Side-chain preferences of a minibinder against a Streptomyces DUF4873 protein

The target is a DUF4873 domain-containing protein from Streptomyces, modelled with this sequence: MTTYQGPVTVVADDVDVTMQADLSVAKEGHWGGRLSDYEDADMFKVLASDSALMRLPDGKQGRFVLEGKLAPGQTAMGVLGSGPAPF

The starting design is a 92-residue minibinder: MIPKLSFSQLLQTIAAIKTFVRRYEEAPDEELLKEVSVKEAEDRVEATRIVLENIKDDPELRKIYEKLKKDYVKVKKIYKRVKRLKGEKGLN

All structures, and all judgments of whether a substitution strengthens, weakens or maintains binding, are computed rather than measured.

The first step, K18I in helix 1 of the binder, is predicted to be tolerated. Lysine and isoleucine both only graze target L47, so the added hydrophobicity appears to find little surface to bury. The starting design remains the parent, the design on which each step is built until a variant outranks it.

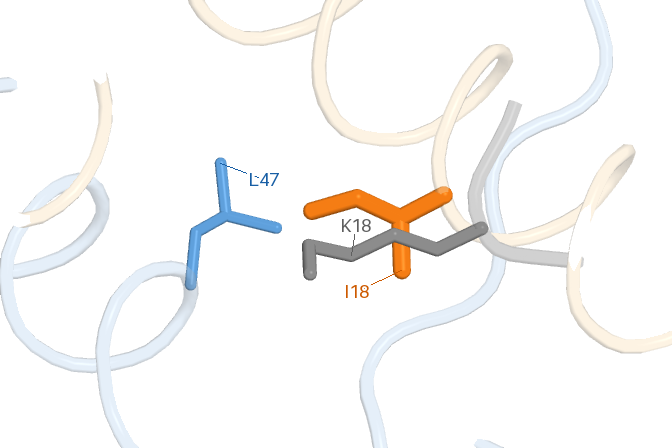
Binder substitution K18I beside target L47, with the old side chain in gray, the new one in orange and the target residue in blue. In every panel, a dashed line is a polar contact in that particular model; some don't hold up in repeat predictions, and the text doesn't count them.

R22P+R23N, further along helix 1, ranks level with the parent and is not retained. Binder R22 lies against target V65 and hydrogen bonds to the L66 backbone, while binder R23 forms a salt bridge with target E67. Neither replacement keeps a stable contact. Binder A15 gains contact with target L66 and E67, which may compensate, or the arginines may contribute less than their contacts suggest.

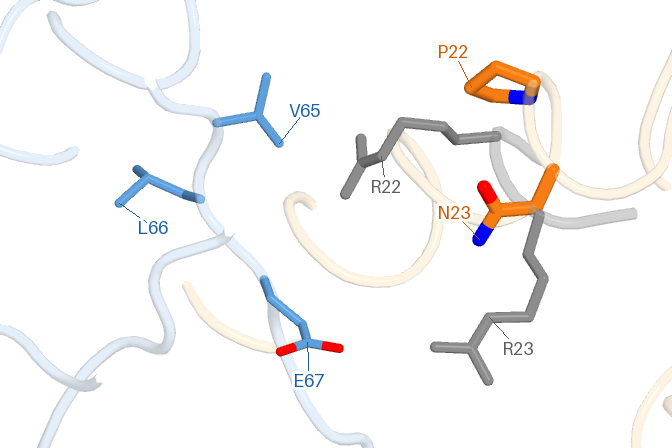
R22P+R23N with target V65, L66 and E67.

Combining L10I+I64Y, in helices 1 and 4, also leaves the ranking and the parent unchanged. Binder position 10 largely withdraws from target F44, whereas the tyrosine covers target F44 and A48 as I64 does. This hydrophobic patch seems able to accommodate an aromatic ring at position 64.

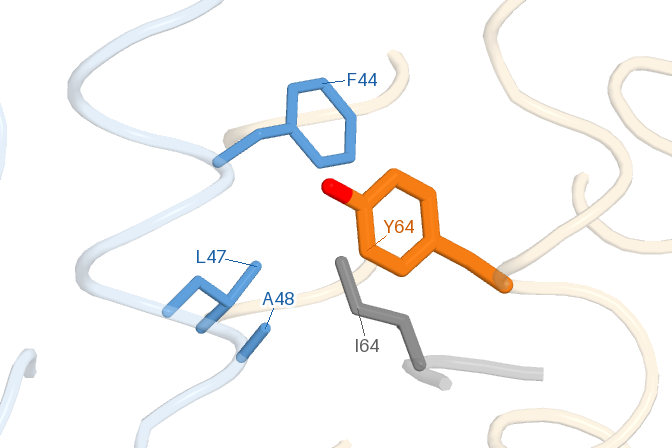
I64Y with target F44, L47 and A48.

R44Y, in helix 3, is predicted to be advantageous and becomes the parent. The arginine rests against L70 in a target loop, and the tyrosine keeps that contact while adding a hydrogen bond to the L70 backbone. Binder A47 also meets this leucine, as binder T13 loosens from it. Tyrosine plausibly suits the site because its ring offers the leucine a firm nonpolar face while its hydroxyl can pair with exposed main chain.

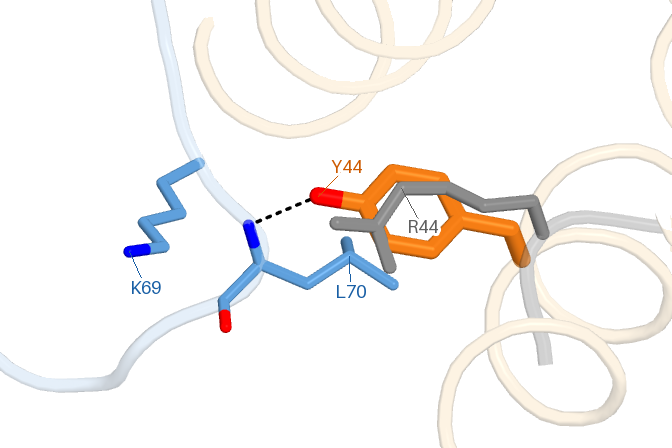
R44Y with target K69 and L70.

Against this parent, S8A+A15L in helix 1 ranks far worse. Position 8 only brushes target D40 before and after. At position 15, alanine touches target M77, while leucine also reaches L66, E67 and G68, and binder A16 loses its contact with target G68. The leucine may be too long to fit without shifting the helix, although the step does not separate the two substitutions. Both are discarded.

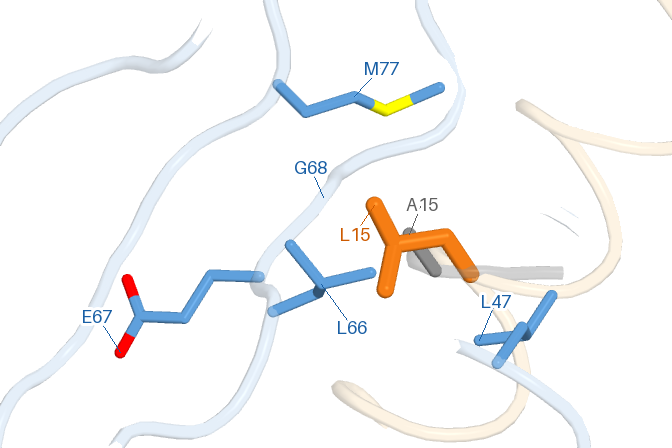
A15L with target L47, L66, E67, G68 and M77.

Q12Y+K63F is predicted to be tolerated, without displacing the parent. In helix 1, the tyrosine keeps the glutamine's contact with target Q74 and its bond to the A76 backbone, spreads over T75 to M77, and adds a bond to the T75 backbone. In helix 4, the phenylalanine trades a salt bridge with target D13 for contact with F44, K45 and A48. The contacts do not explain why this broader footprint brings no gain.

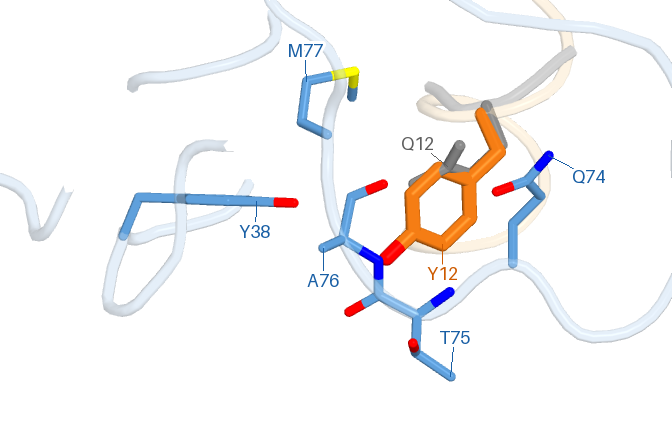
Q12Y with target Y38 and Q74 to M77.

The pair A15K+I64M ranks worse and is set aside. Methionine preserves the contacts of binder I64 with target F44 and A48 and adds L47. Lysine stretches across target L47, L66 to G68 and M77 and bonds to the A76 backbone, but binder Q12 loses its own bond there, and binder A16 again parts from target G68. Crowding at position 15 is a reasonable inference, though a cost from the methionine cannot be excluded.

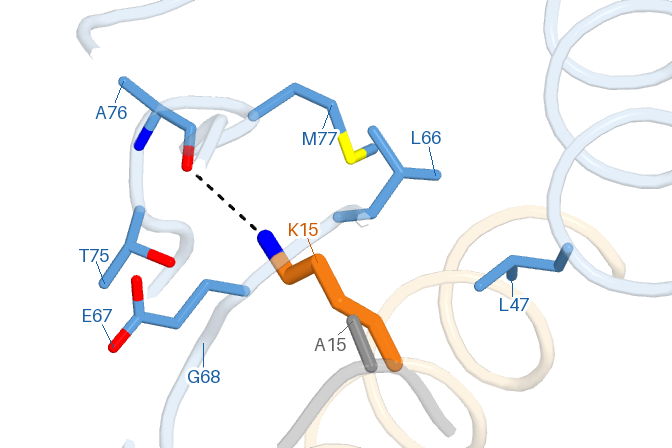
A15K with target L47, L66 to G68 and T75 to M77.

On its own, A15E is predicted to be severely damaging and is rejected. The glutamate touches the same group of target residues, L47, L66 to G68 and M77, and hydrogen bonds to the E67 and G68 backbone. Binder Q12 loses its bond to target A76, and binder A16 its contact with target G68. The new bonds probably cannot repay the cost of confining a long, negatively charged side chain among hydrophobic residues and near the acidic E67.

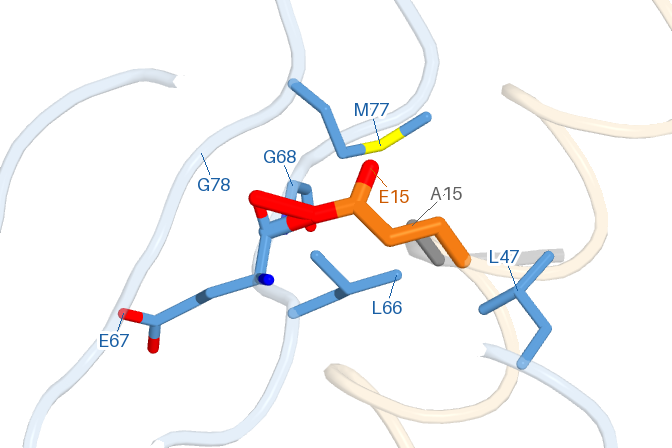
A15E with target L47, L66 to G68, M77 and G78.

A15V ranks better and is carried forward with Y44. Valine retains the alanine's contact with target M77 and extends to L47, L66 and E67. The Q12 bond and the A16 contact lost from the binder in the previous step are lost here too, so those losses alone cannot account for the poorer variants. More likely, a short, branched, nonpolar side chain fills space that alanine leaves empty without the bulk or charge of longer residues.

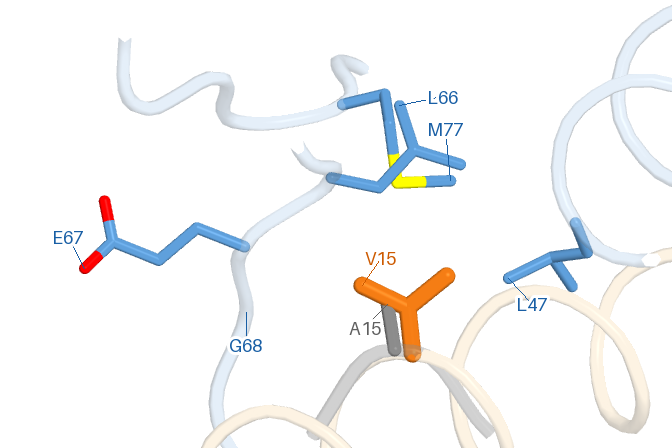
A15V with target L47, L66 to G68 and M77.

In helix 3, D43M makes no appreciable difference to the ranking and is not kept. Aspartate and methionine alike make only glancing contact with target L70, suggesting that this position, unlike the adjacent binder Y44, is peripheral.

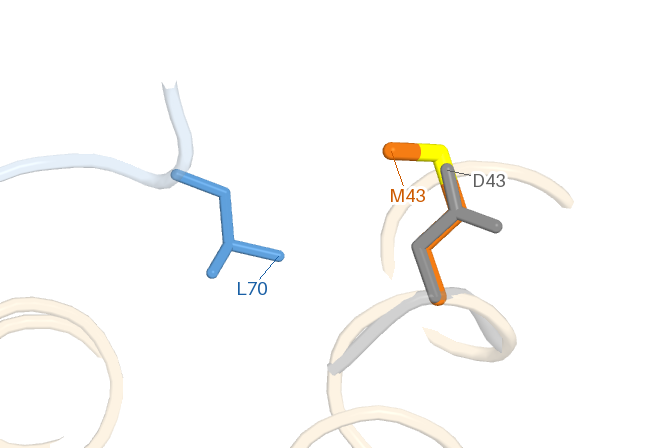
D43M with target L70.

F7P+L11I, near the start of helix 1, is predicted to be advantageous, and both substitutions enter the parent. Proline keeps the phenylalanine's contacts with target D40 and F44 but releases A41. Isoleucine, like leucine, lies against target D40, M43 and F44, and exchanges M77 for L47. Elsewhere, binder L10 regains target F44 and binder K67 bonds to the target S49 backbone, while binder V15 and K18 draw away from target L47. Proline is generally accepted in the first turn of a helix, and the compact pair may seat better on the target helix, but neither substitution can be credited alone.

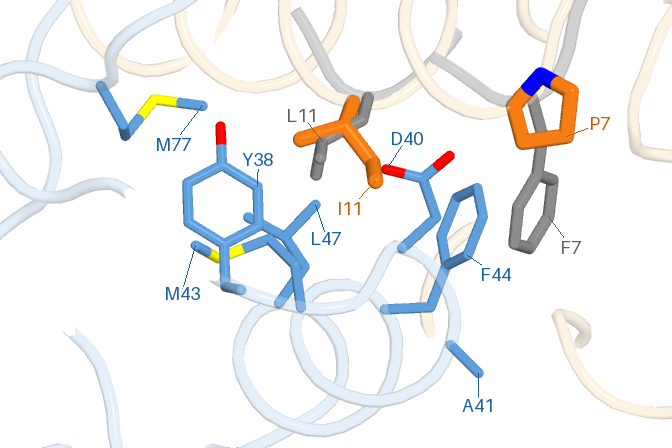
F7P+L11I with target residues including D40, A41, M43, F44, L47 and M77.

Shortening a helix 1 side chain through Q12N is predicted to be tolerated, and the parent stands. In this background the glutamine only skims target Q74 to M77, and asparagine is similarly loose near Y38, Q74 and M77. There appears to be little to lose.

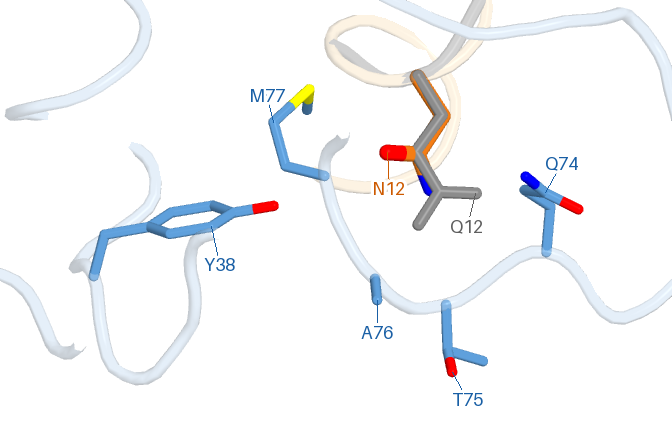
Q12N with target Y38 and Q74 to M77.

With P7W the design ranks worse, so proline stays. Tryptophan maintains contact with target D40 and F44 and adds A41, and the backbone of binder S8 gains a hydrogen bond to target D40. These gains do not explain the result. A large ring may fit this end of the interface poorly, or proline may help to set the start of the helix.

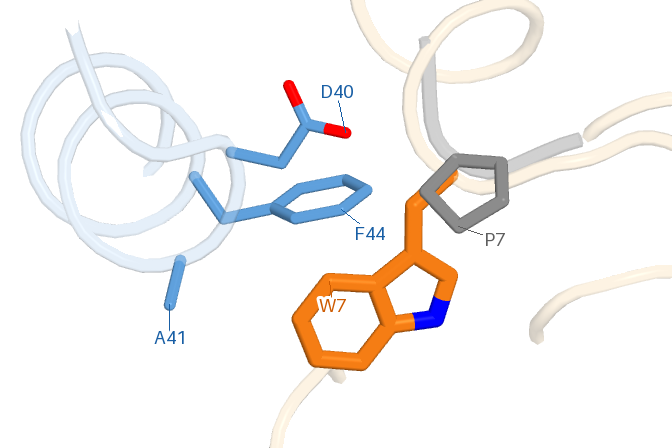
P7W with target D40, A41 and F44.

T13I, also in helix 1, ranks about the same as the parent and is not adopted. Isoleucine turns the threonine's marginal contact with target L70 into a closer one. Binder A16, Y44 and A47 already adjoin that leucine, so further cover may be redundant.

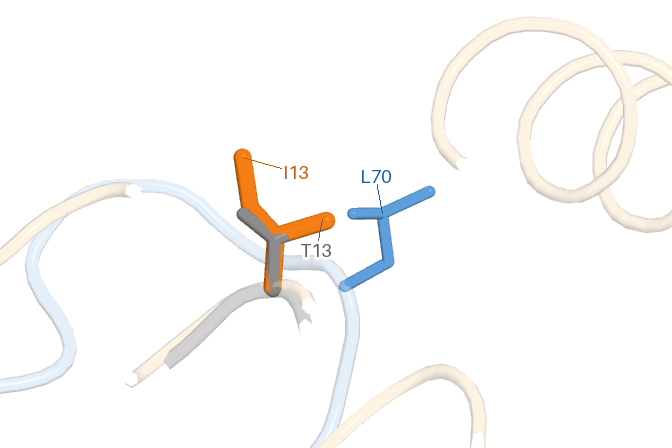
T13I with target L70.

The substitution T19S is predicted to be tolerated, leaving the parent in place. From helix 1, both threonine and serine hydrogen bond to the backbone of target G68. Serine preserves the hydroxyl, and the threonine methyl group seems dispensable.

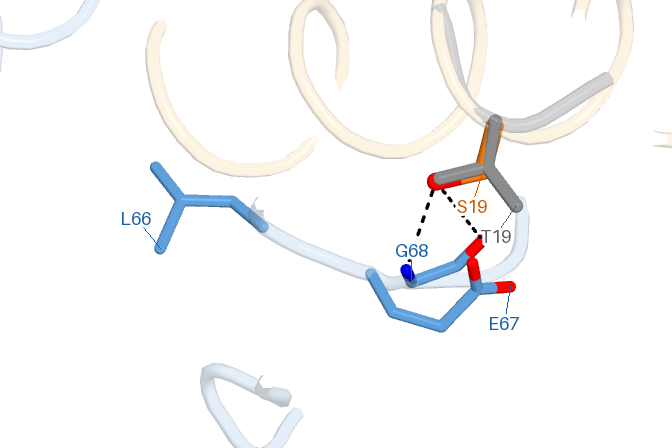
T19S with target L66, E67 and G68.

Q12K+V75I ranks no better or worse than the parent and is not carried forward. Lysine replaces the glutamine's loose contacts with a hydrogen bond to the target T75 backbone, while binder position 75, in helix 4, has no persistent contact with either side chain. As with tyrosine, an extra bond from position 12 to this loop comes with no evident benefit.

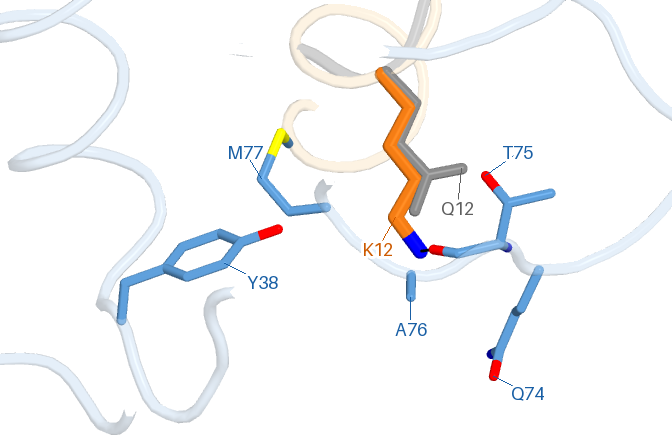
Q12K with target Y38 and Q74 to M77.

I64R, in helix 4, is predicted to be damaging and is dropped. Isoleucine covers target F44, L47 and A48, whereas arginine keeps only L47, with a new hydrogen bond to its backbone. Binder P7 and L61 also lose target F44, and binder I11 loses target L47. A charged residue here seems to loosen the surrounding hydrophobic cluster by more than the bond can offset.

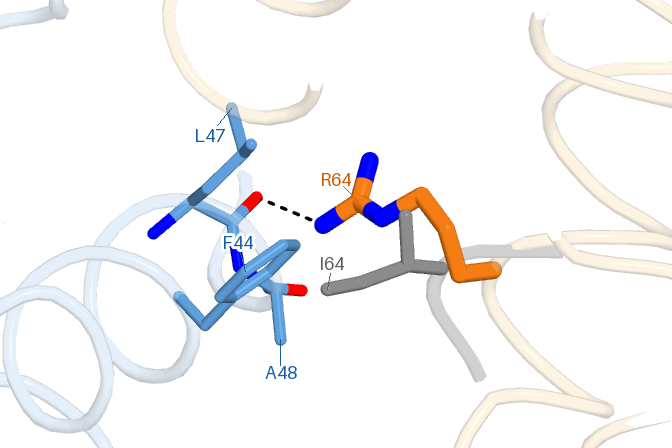
I64R with target F44, L47 and A48.

In helix 1, I11Y ranks worse, and isoleucine is retained. Tyrosine keeps target D40, M43 and F44, reaches Y38 and M77, and hydrogen bonds to D40, but gives up L47. The site probably favors a compact aliphatic group over a long ring with a polar tip, despite the ring's wider reach.

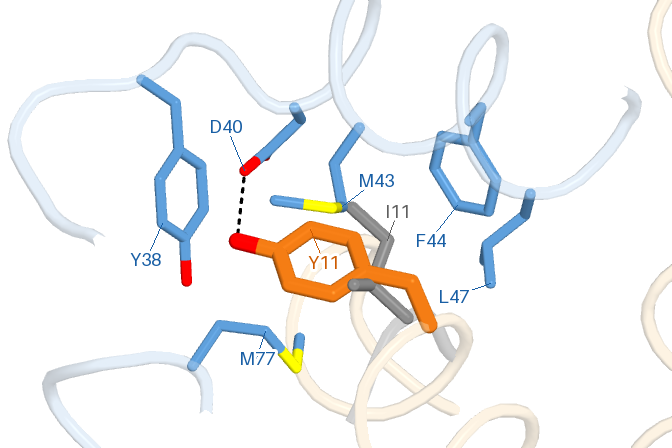
I11Y with target Y38, D40, M43, F44, L47 and M77.

S8R+I11V is predicted to be tolerated and does not replace the parent. Where serine scarcely meets target D40, arginine forms a salt bridge with it, and also lies against target Y38 and bonds to its backbone. Valine holds target D40, M43 and F44 but falls short of L47, which binder V15 now touches. A gain at position 8 may balance a loss at position 11, or both may be nearly neutral.

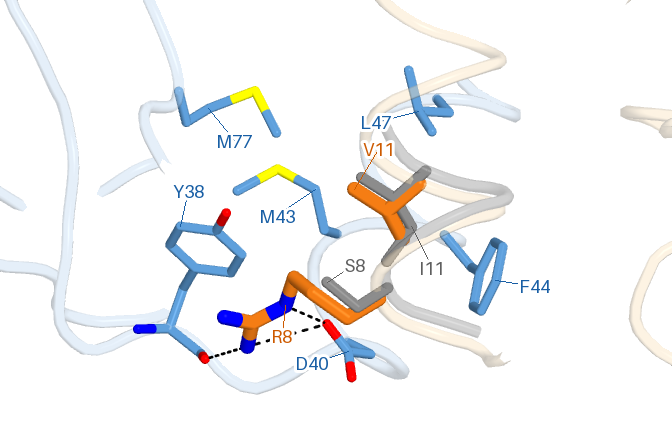
S8R+I11V with target Y38, D40, M43, F44, L47 and M77.

The best design overall carries F7P+L11I+A15V+R44Y and ranks far better than the starting design, with a confidently predicted interface. Its sequence is: MIPKLSPSQLIQTIVAIKTFVRRYEEAPDEELLKEVSVKEAEDYVEATRIVLENIKDDPELRKIYEKLKKDYVKVKKIYKRVKRLKGEKGLN

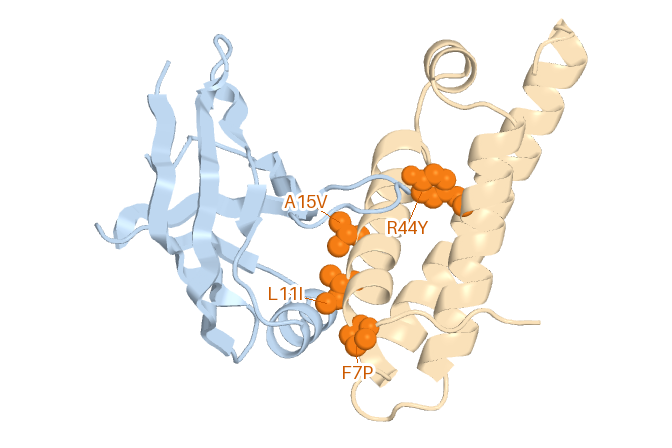
The whole final complex, with the target in pale blue, the binder in pale orange and the side chains that differ from the start as orange spheres.

Taken together, the predictions favor a binder that covers the target's helical patch of M43, F44, L47 and A48 with nonpolar side chains, supplied here by binder P7, L10, I11, I14, L61 and I64. Proline at 7 with isoleucine at 11 is the preferred pairing, and position 64 is best kept hydrophobic, with tyrosine apparently acceptable. Position 15, facing target L66, E67 and M77, appears the most sensitive to size and charge, and valine is the best residue tried there. At binder position 44, the predictions favor a tyrosine that engages both the side chain and the backbone of target L70.

Around this core, binder T19 bonds to target G68, a role that serine also fills, and binder K67 bonds to the target A48 and S49 backbone and pairs with D50, although its importance is untested. Binder positions 12, 13, 18, 22, 23, 43 and 63 accept the replacements tried with little predicted effect. The predictions argue against long or charged side chains at 15, tryptophan at 7, tyrosine at 11 and arginine at 64, even where these add contacts or hydrogen bonds.